# Side-chain substitutions in a minibinder against a DUF4258 domain

A histidine near the start of the chain marks the site examined on this DUF4258 domain-containing protein from Actinomycetes. It lies on a helix rich in charged residues, beside a set of strands and loops. The minibinder, 78 residues long, presented two helices to this surface. All structures and outcomes described here came from modelling, and none from experiment.

Target sequence: MPRKITIHGEERLRQRGITREDVESALNRPHRVKPGQLGSKWVYGYDTEGRILKVCISTNDENTVITAARPDSN

Starting binder sequence: HNAREEVRREVKEDIRYAIIALLGDINDLTDKLVKGLARNPGSERARRRIIRDFIRQFIESVAQFLRHLAEILRKAAQ

In silico complex, binder last:
């Protein structure tokens, strides 16, 4: 099932060096799920290189990816 | 009739997504700030740099949000 990435998500993925494959890998290999704000949730999963990636999806449409980030990129 | 309502719903959802992304960025920046200050309790130079980086990144996040909002509104006017 193809996932839709919002315009904001596409730009943030590009800026952060996160590929669509990384996002799909993390969503298919979830480790932890946390609630988000305004009808969203954060899926913590493993990217294509086995690193933790957090992916924000809409709870109204779980095929919509809002953004993604690496939680250790502090 | 349904087309107009779909456009309104899509605009509302896109704005909601932009807000969610901004809140996520701000939360991450705040966590980085708090952790950075806690790790550098005696270094005035490190503390000033950490605060400056937070302010810069916060401004960048807001600017990006405003650009995305403008794009959403521009597409809605077409």
């Amino acid at each position: 099932m193809p996932r839709k990435i919002t315009i904001h998500g596409e730009e943030r993925l590009r800026q952060r060096g996160i590929t669509r494959e990384d996002v799909e890998s993390a969503l298919n290999r979830p480790h932890r799920v946390k609630p988000g704000q305004l009808g969203s949730k954060w899926v913590y999963g493993y990217d294509t290189e086995g690193r933790i990636l957090k992916v924000c999806i809409s709870t109204n449409d779980e095929n919509t990816v809002i953004t993604a980030a690496r939680p250790d990129s502090n | 009739h349904n087309a107009r309502e779909e456009v309104r719903r899509e605009v509302k959802e896109d704005i909601r997504y932009a807000i969610i992304a901004l809140l996520g960025d701000i939360n991450d920046l705040t966590d980085k700030l708090v952790k950075g200050l806690a790790r550098n309790p005696g270094s005035e130079r490190a503390r000033r740099r950490i605060i400056r980086d937070f302010i810069r990144q916060f401004i960048e996040s807001v600017a990006q949000f405003l650009r995305h909002l403008a794009e959403i509104l521009r597409k809605a006017a077409q």

Each mutant was compared with the parent sequence, meaning the best design at that point. Substitutions always refer to the binder.

## The strand face and the helical edge

I20→D replaced a helix 1 isoleucine that rested against target L38, S40 and I66. Predicted affinity fell sharply. The mutant could not be placed reliably on the target, probably because a carboxylate is costly to bury in a largely nonpolar patch.

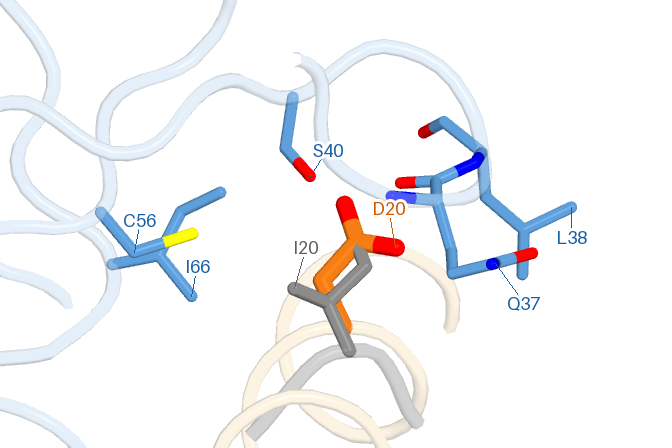
Binder I20→D beside target L38, S40 and I66, with the old side chain in gray, the new one in orange and target residues in blue. These views use one predicted model apiece and draw its polar contacts as dashes; the text goes by what most predictions agree on, which may be fewer bonds.

R67→K altered a helix 2 arginine that formed a salt bridge with target E11. Predicted affinity was essentially unchanged, and the substitution was not kept. The lysine found no lasting partner, and binder H68 lost its hydrogen bond to E11, suggesting that these polar links contributed little.

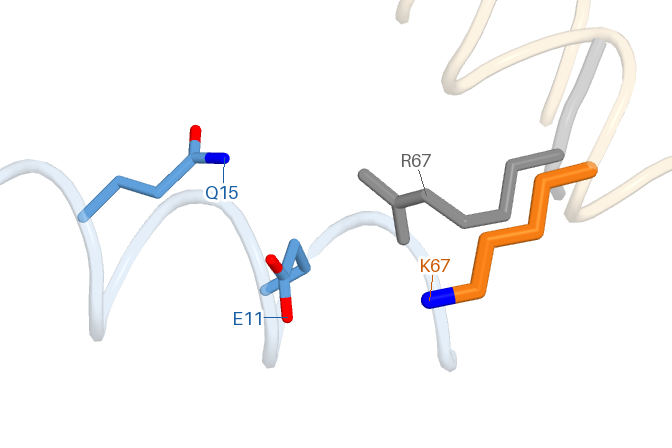
Binder R67→K with target E11 and Q15.

Y17→W enlarged a helix 1 ring that lay among target T6, S58, T64 and I66. The mutant underperformed badly in silico. No dependable binding mode emerged, so the indole may have been too large for the space between these residues.

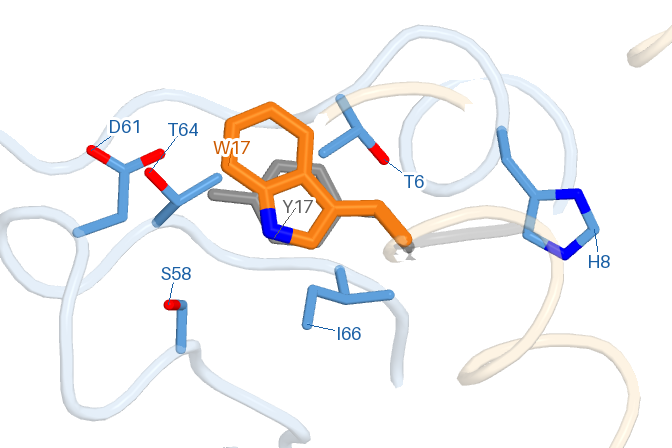
Binder Y17→W among target T6, S58, T64 and I66.

## The loop around target L38

R16→L removed a binder arginine in helix 1 that hydrogen-bonded to target S58 and to the backbone of target L38 and G39. Predicted affinity decreased. The leucine touched L38, but binder I19 lost its own contact there, and nonpolar packing apparently could not replace the hydrogen bonds.

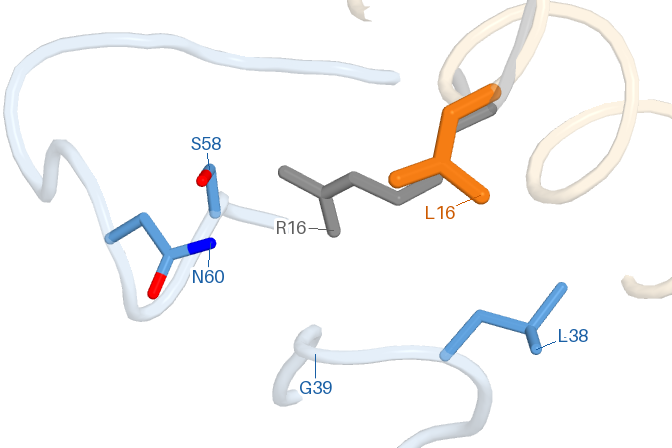
Binder R16→L near target L38, G39 and S58.

R16→Q put a neutral amide in place of the same arginine and its links to the target loop and S58. This substitution was also expected to reduce affinity. Glutamine made no persistent contact, which suggests that polarity alone was insufficient without the reach or charge of arginine.

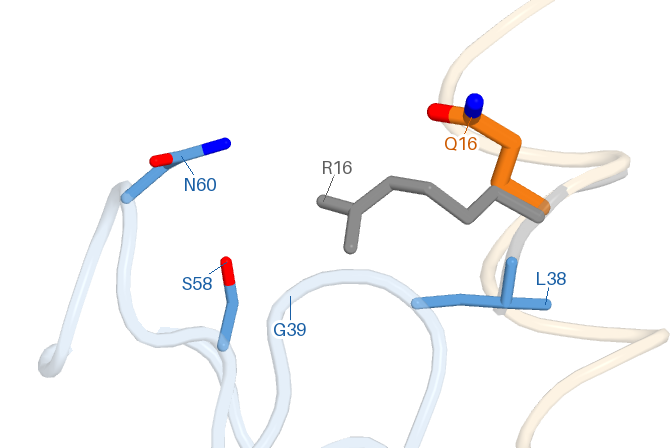
Binder R16→Q near target L38, G39, S58 and N60.

L23→M changed a helix 1 leucine that leaned against target Q37. Predicted affinity held steady, and the parent sequence was retained. Methionine made the same contact, as might be expected from a nonpolar side chain of similar size.

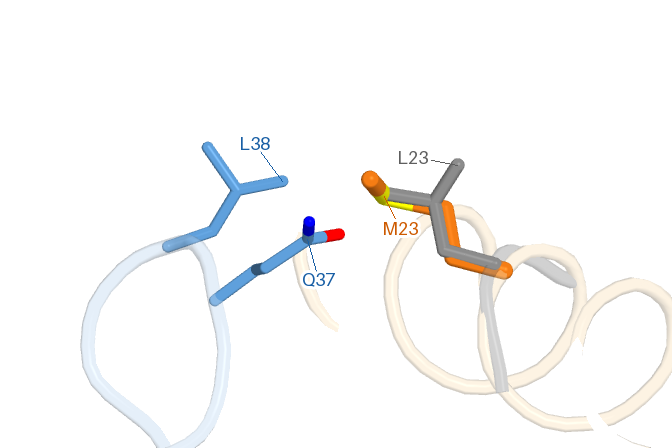
Binder L23→M beside target Q37 and L38.

## Target H8 and its neighbours

A18→R introduced a long, charged side chain into helix 1 where alanine had touched target H8. The mutant underperformed in silico. Arginine still met H8, but binder Q64, R67 and H68 lost polar links to target Q15, E11 and H8, respectively. It may have unsettled the way helix 2 sat against the target.

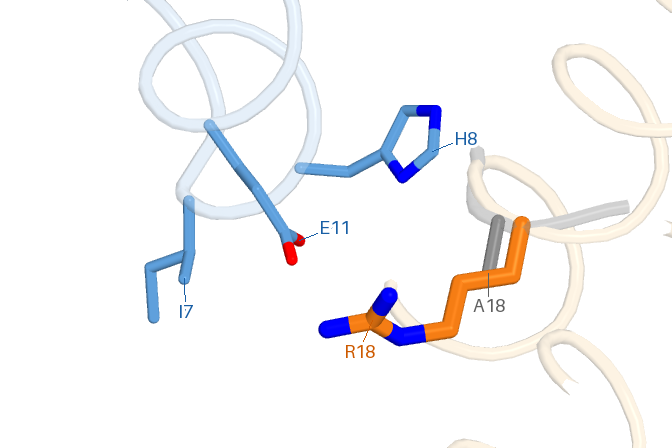
Binder A18→R with target I7, H8 and E11.

Y17→H placed a smaller ring at the position bordered by target T6, S58, T64 and I66. Predicted affinity stayed level, and tyrosine remained in the parent sequence. Histidine preserved those contacts and hydrogen-bonded to target S58 and D61. Elsewhere, binder K35 paired with target D72, and binder H68 shifted its packing from target E11 to I7. A single ring seemed to suffice here, with no net benefit from the added polar bonds.

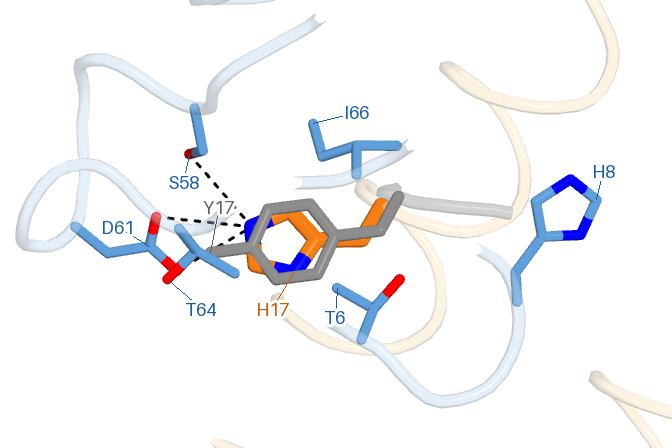
Binder Y17→H among target T6, S58, D61, T64 and I66.

Q64→F replaced a helix 2 glutamine that lay against target R12 and hydrogen-bonded to R12 and Q15. Predicted affinity rose, and the mutant became the parent sequence. The phenyl ring settled against target H8, E11 and R12, while binder H68 stopped packing against E11. Charged side chains have nonpolar stems, and covering these together with the histidine ring probably outweighed the lost hydrogen bonds.

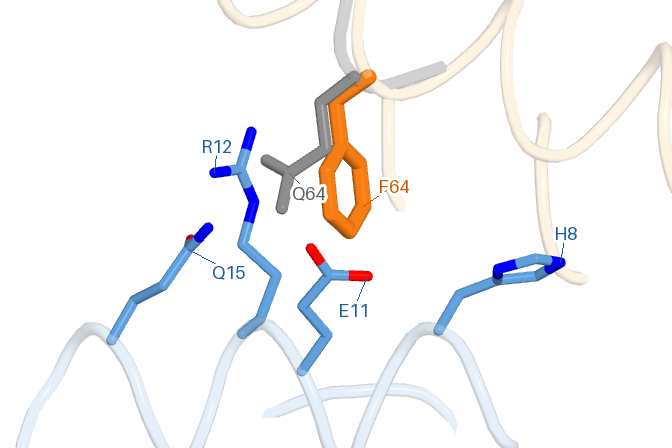
Binder Q64→F against target H8, E11, R12 and Q15.

E71→R reversed the charge of a helix 2 residue that had no stable contact with the target. The mutant outperformed the parent sequence in silico and replaced it. Both the arginine and binder H68 now lay against target I7, and the backbone of binder Y17 gained a hydrogen bond to target H8. Since the arginine formed no salt bridge, its long stem may have helped by extending the interface over I7.

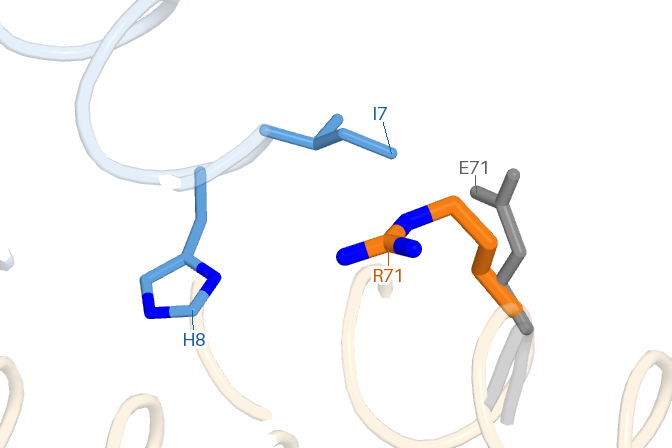
Binder E71→R with target I7 and H8.

A21→H enlarged a helix 1 alanine that only grazed target H8 and I66. Predicted affinity decreased steeply. Histidine packed and hydrogen-bonded with target R12 and T67, but the backbone bond from binder Y17 to H8 disappeared, as did the contact of binder H68 with target I7. The ring probably needed more room than was available and displaced the binder.

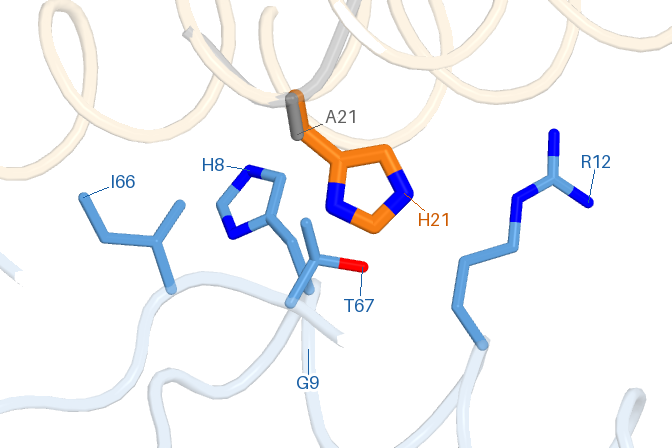
Binder A21→H near target H8, R12, I66 and T67.

F64→N exchanged the ring covering target H8, E11 and R12 for a short amide. The substitution was expected to reduce affinity greatly. Asparagine made only glancing contact with target H8, R12 and Q15. Binder A21 moved against H8, but hydrogen bonds from the binder Y17 backbone to H8 and from binder H68 to E11 were lost. The amide was likely too small and polar to cover this surface.

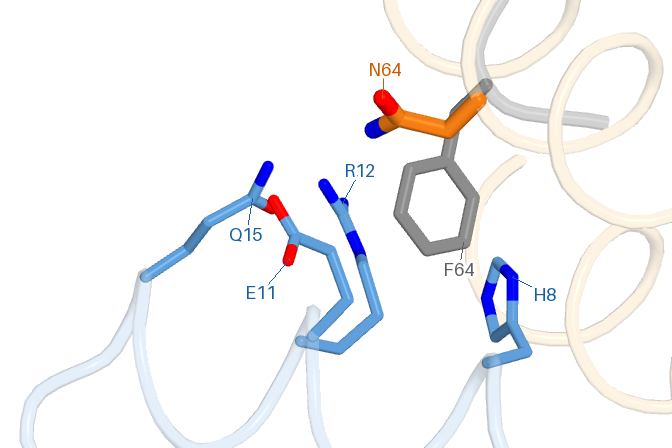
Binder F64→N with target H8, E11, R12 and Q15.

## The outer margin and the strand face

L23→D put a carboxylate where leucine had met target Q37. Predicted affinity fell. Aspartate scarcely reached Q37, binder Y17 lost its packing against target S58 and its backbone bond to H8, and binder H68 left target I7. Given the tolerance for methionine, this position appeared to prefer a longer, nonpolar side chain.

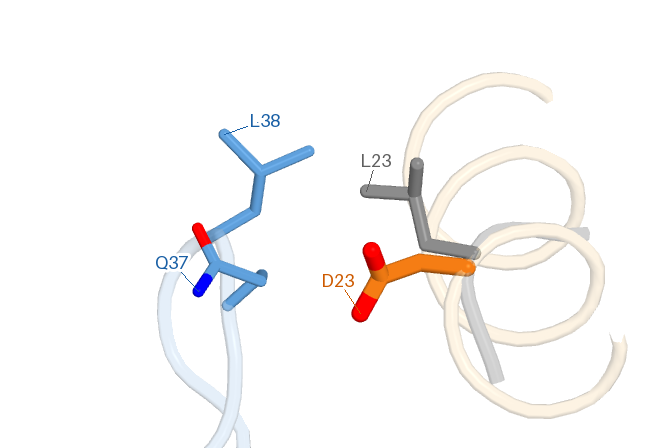
Binder L23→D beside target Q37 and L38.

K32→R changed a helix 1 lysine that touched target N74 at the margin of the site. The mutant performed comparably in silico and was not carried forward. Arginine merely brushed target D72, consistent with a peripheral position that added little to the interface.

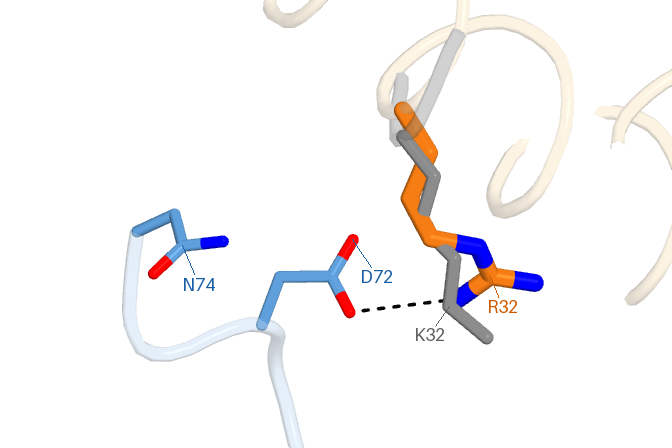
Binder K32→R near target D72 and N74.

I20→L substituted an isomer for the isoleucine seated against target L38, S40 and I66. Predicted affinity fell by a wide margin. Leucine touched the same residues, yet binder Y17 lost its packing against target S58 and its backbone bond to H8. The contacts explain the size of the effect only in part, but the patch seemed to require the branching of isoleucine as well as its nonpolar character.

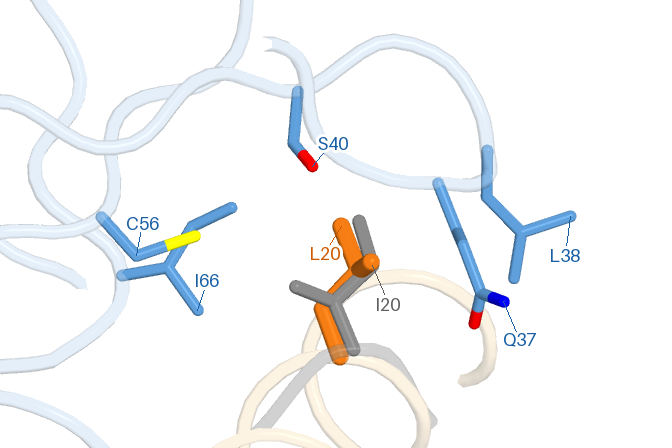
Binder I20→L against target L38, S40 and I66.

## The target helix and the adjoining loop

F64→K placed a positive charge where the phenyl ring had lain across target H8, E11 and R12. The mutant underperformed severely in silico. Lysine hydrogen-bonded to target Q15 but sat near the positive R12. Binder H68 gained contacts with H8 and E11, while the backbone bond from binder Y17 to H8 was lost. Repulsion probably compounded the loss of the ring.

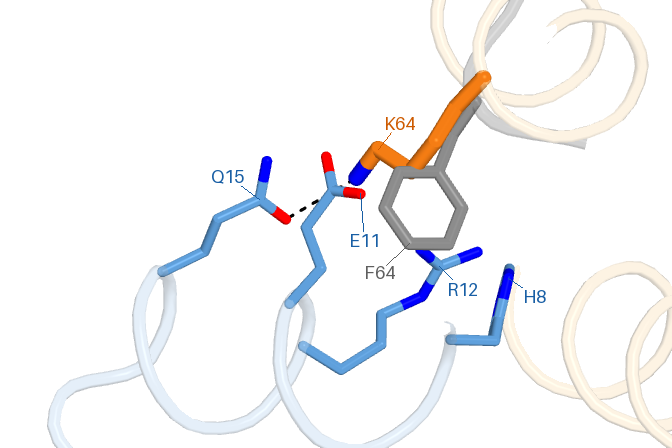
Binder F64→K with target H8, E11, R12 and Q15.

A18→L added nonpolar bulk to an alanine whose backbone, in this parent sequence, hydrogen-bonded to target H8. Predicted affinity increased, and the substitution was carried forward. Leucine lay against H8, binder Y17 hydrogen-bonded to target S58, and binder A21 met target T67. Backbone bonding to H8 from positions 17 and 18 was lost, along with the bonds from binder R16 to target G39 and S58. Compact, uncharged packing apparently suited H8 better than the long arginine tried in an earlier background.

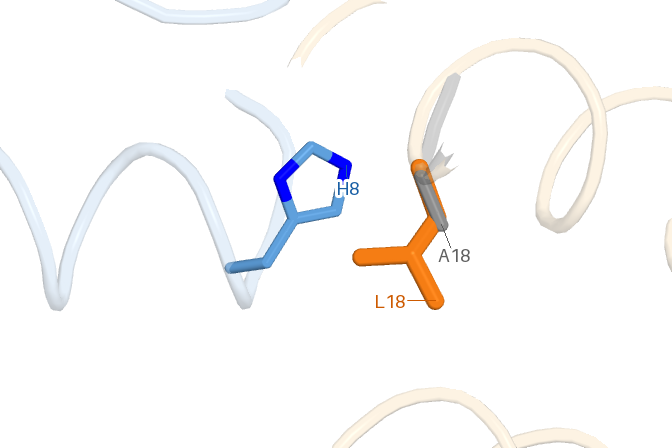
Binder A18→L beside target H8.

F64→D introduced a negative charge in place of the ring over target H8, E11 and R12. Predicted affinity decreased drastically. Aspartate formed a salt bridge with R12 and a hydrogen bond with H8, but lay close to the negative E11. Binder R16 regained its bonds to target G39 and S58, whereas binder Y17, A21 and E60 lost links to target S58, T67 and R12, respectively. With opposite charges side by side on the target, either charge at position 64 probably met some repulsion, and neither replaced the aromatic surface.

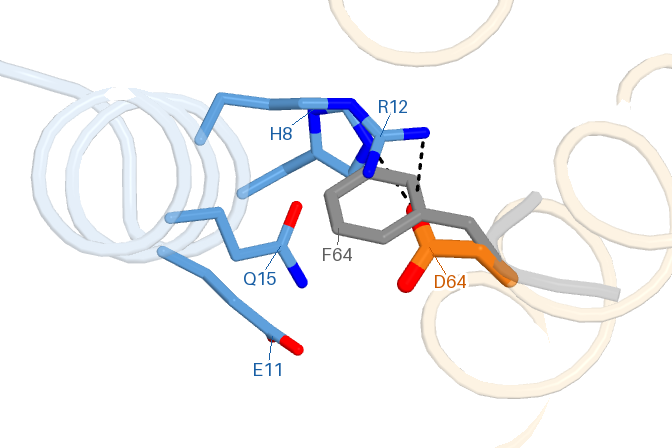
Binder F64→D with target H8, E11, R12 and Q15.

I19→M altered a helix 1 isoleucine that rested against target L38. Predicted affinity showed no clear change, and isoleucine was retained. Methionine touched L38 only lightly, suggesting that close packing mattered less here than at neighbouring position 20.

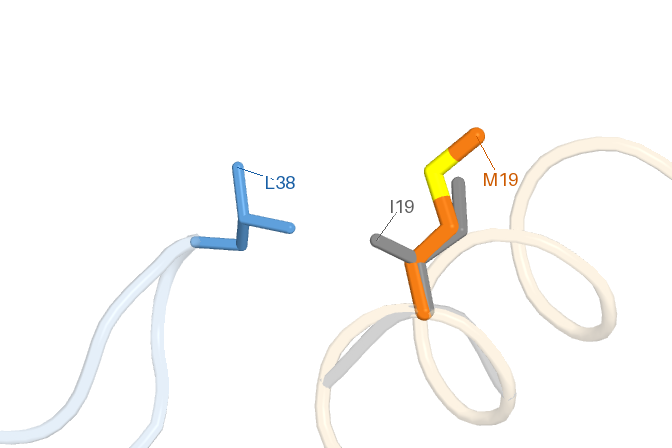
Binder I19→M beside target L38.

## The interface as a whole

The best design combined A18→L/Q64→F/E71→R. It far outperformed the starting sequence in silico, and its interface was modelled with confidence.

Final binder sequence: HNAREEVRREVKEDIRYLIIALLGDINDLTDKLVKGLARNPGSERARRRIIRDFIRQFIESVAFFLRHLARILRKAAQ

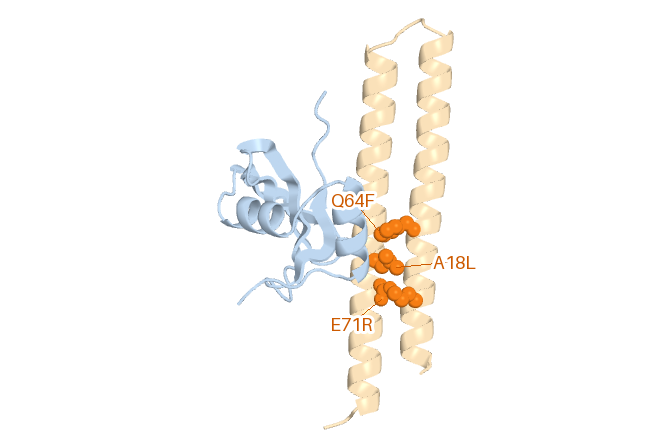
The final complex, with the target in pale blue, the binder in pale orange and the side chains that differ from the start as orange spheres.

Against the target's strands and loops, the predictions favored a close steric fit from binder helix 1. Position 20 needed isoleucine against target L38, S40 and I66, and position 17 accepted tyrosine or histidine but not tryptophan. Position 16 preferred arginine, which reached the target's L38 backbone. Position 21 fared far better as alanine than as histidine, and position 23 suited leucine or methionine. Conservative changes at binder positions 19, 32 and 67 made little difference.

Along the target helix, the predictions favored packing over added hydrogen bonds: binder L18 against target H8, F64 across H8, E11 and R12, and R71 against I7. Binder H68 also contacted I7, H8 and E11. Salt bridges from binder D25 to target R12 and R16, and from binder D28 to target K54, persisted in the final model, though their contribution was not tested. The substitutions to avoid, by these predictions, were aspartate at binder positions 20 and 23, arginine at 18, larger rings at 17 and 21, and small polar or charged residues at 64, even where they offered a new hydrogen bond or salt bridge.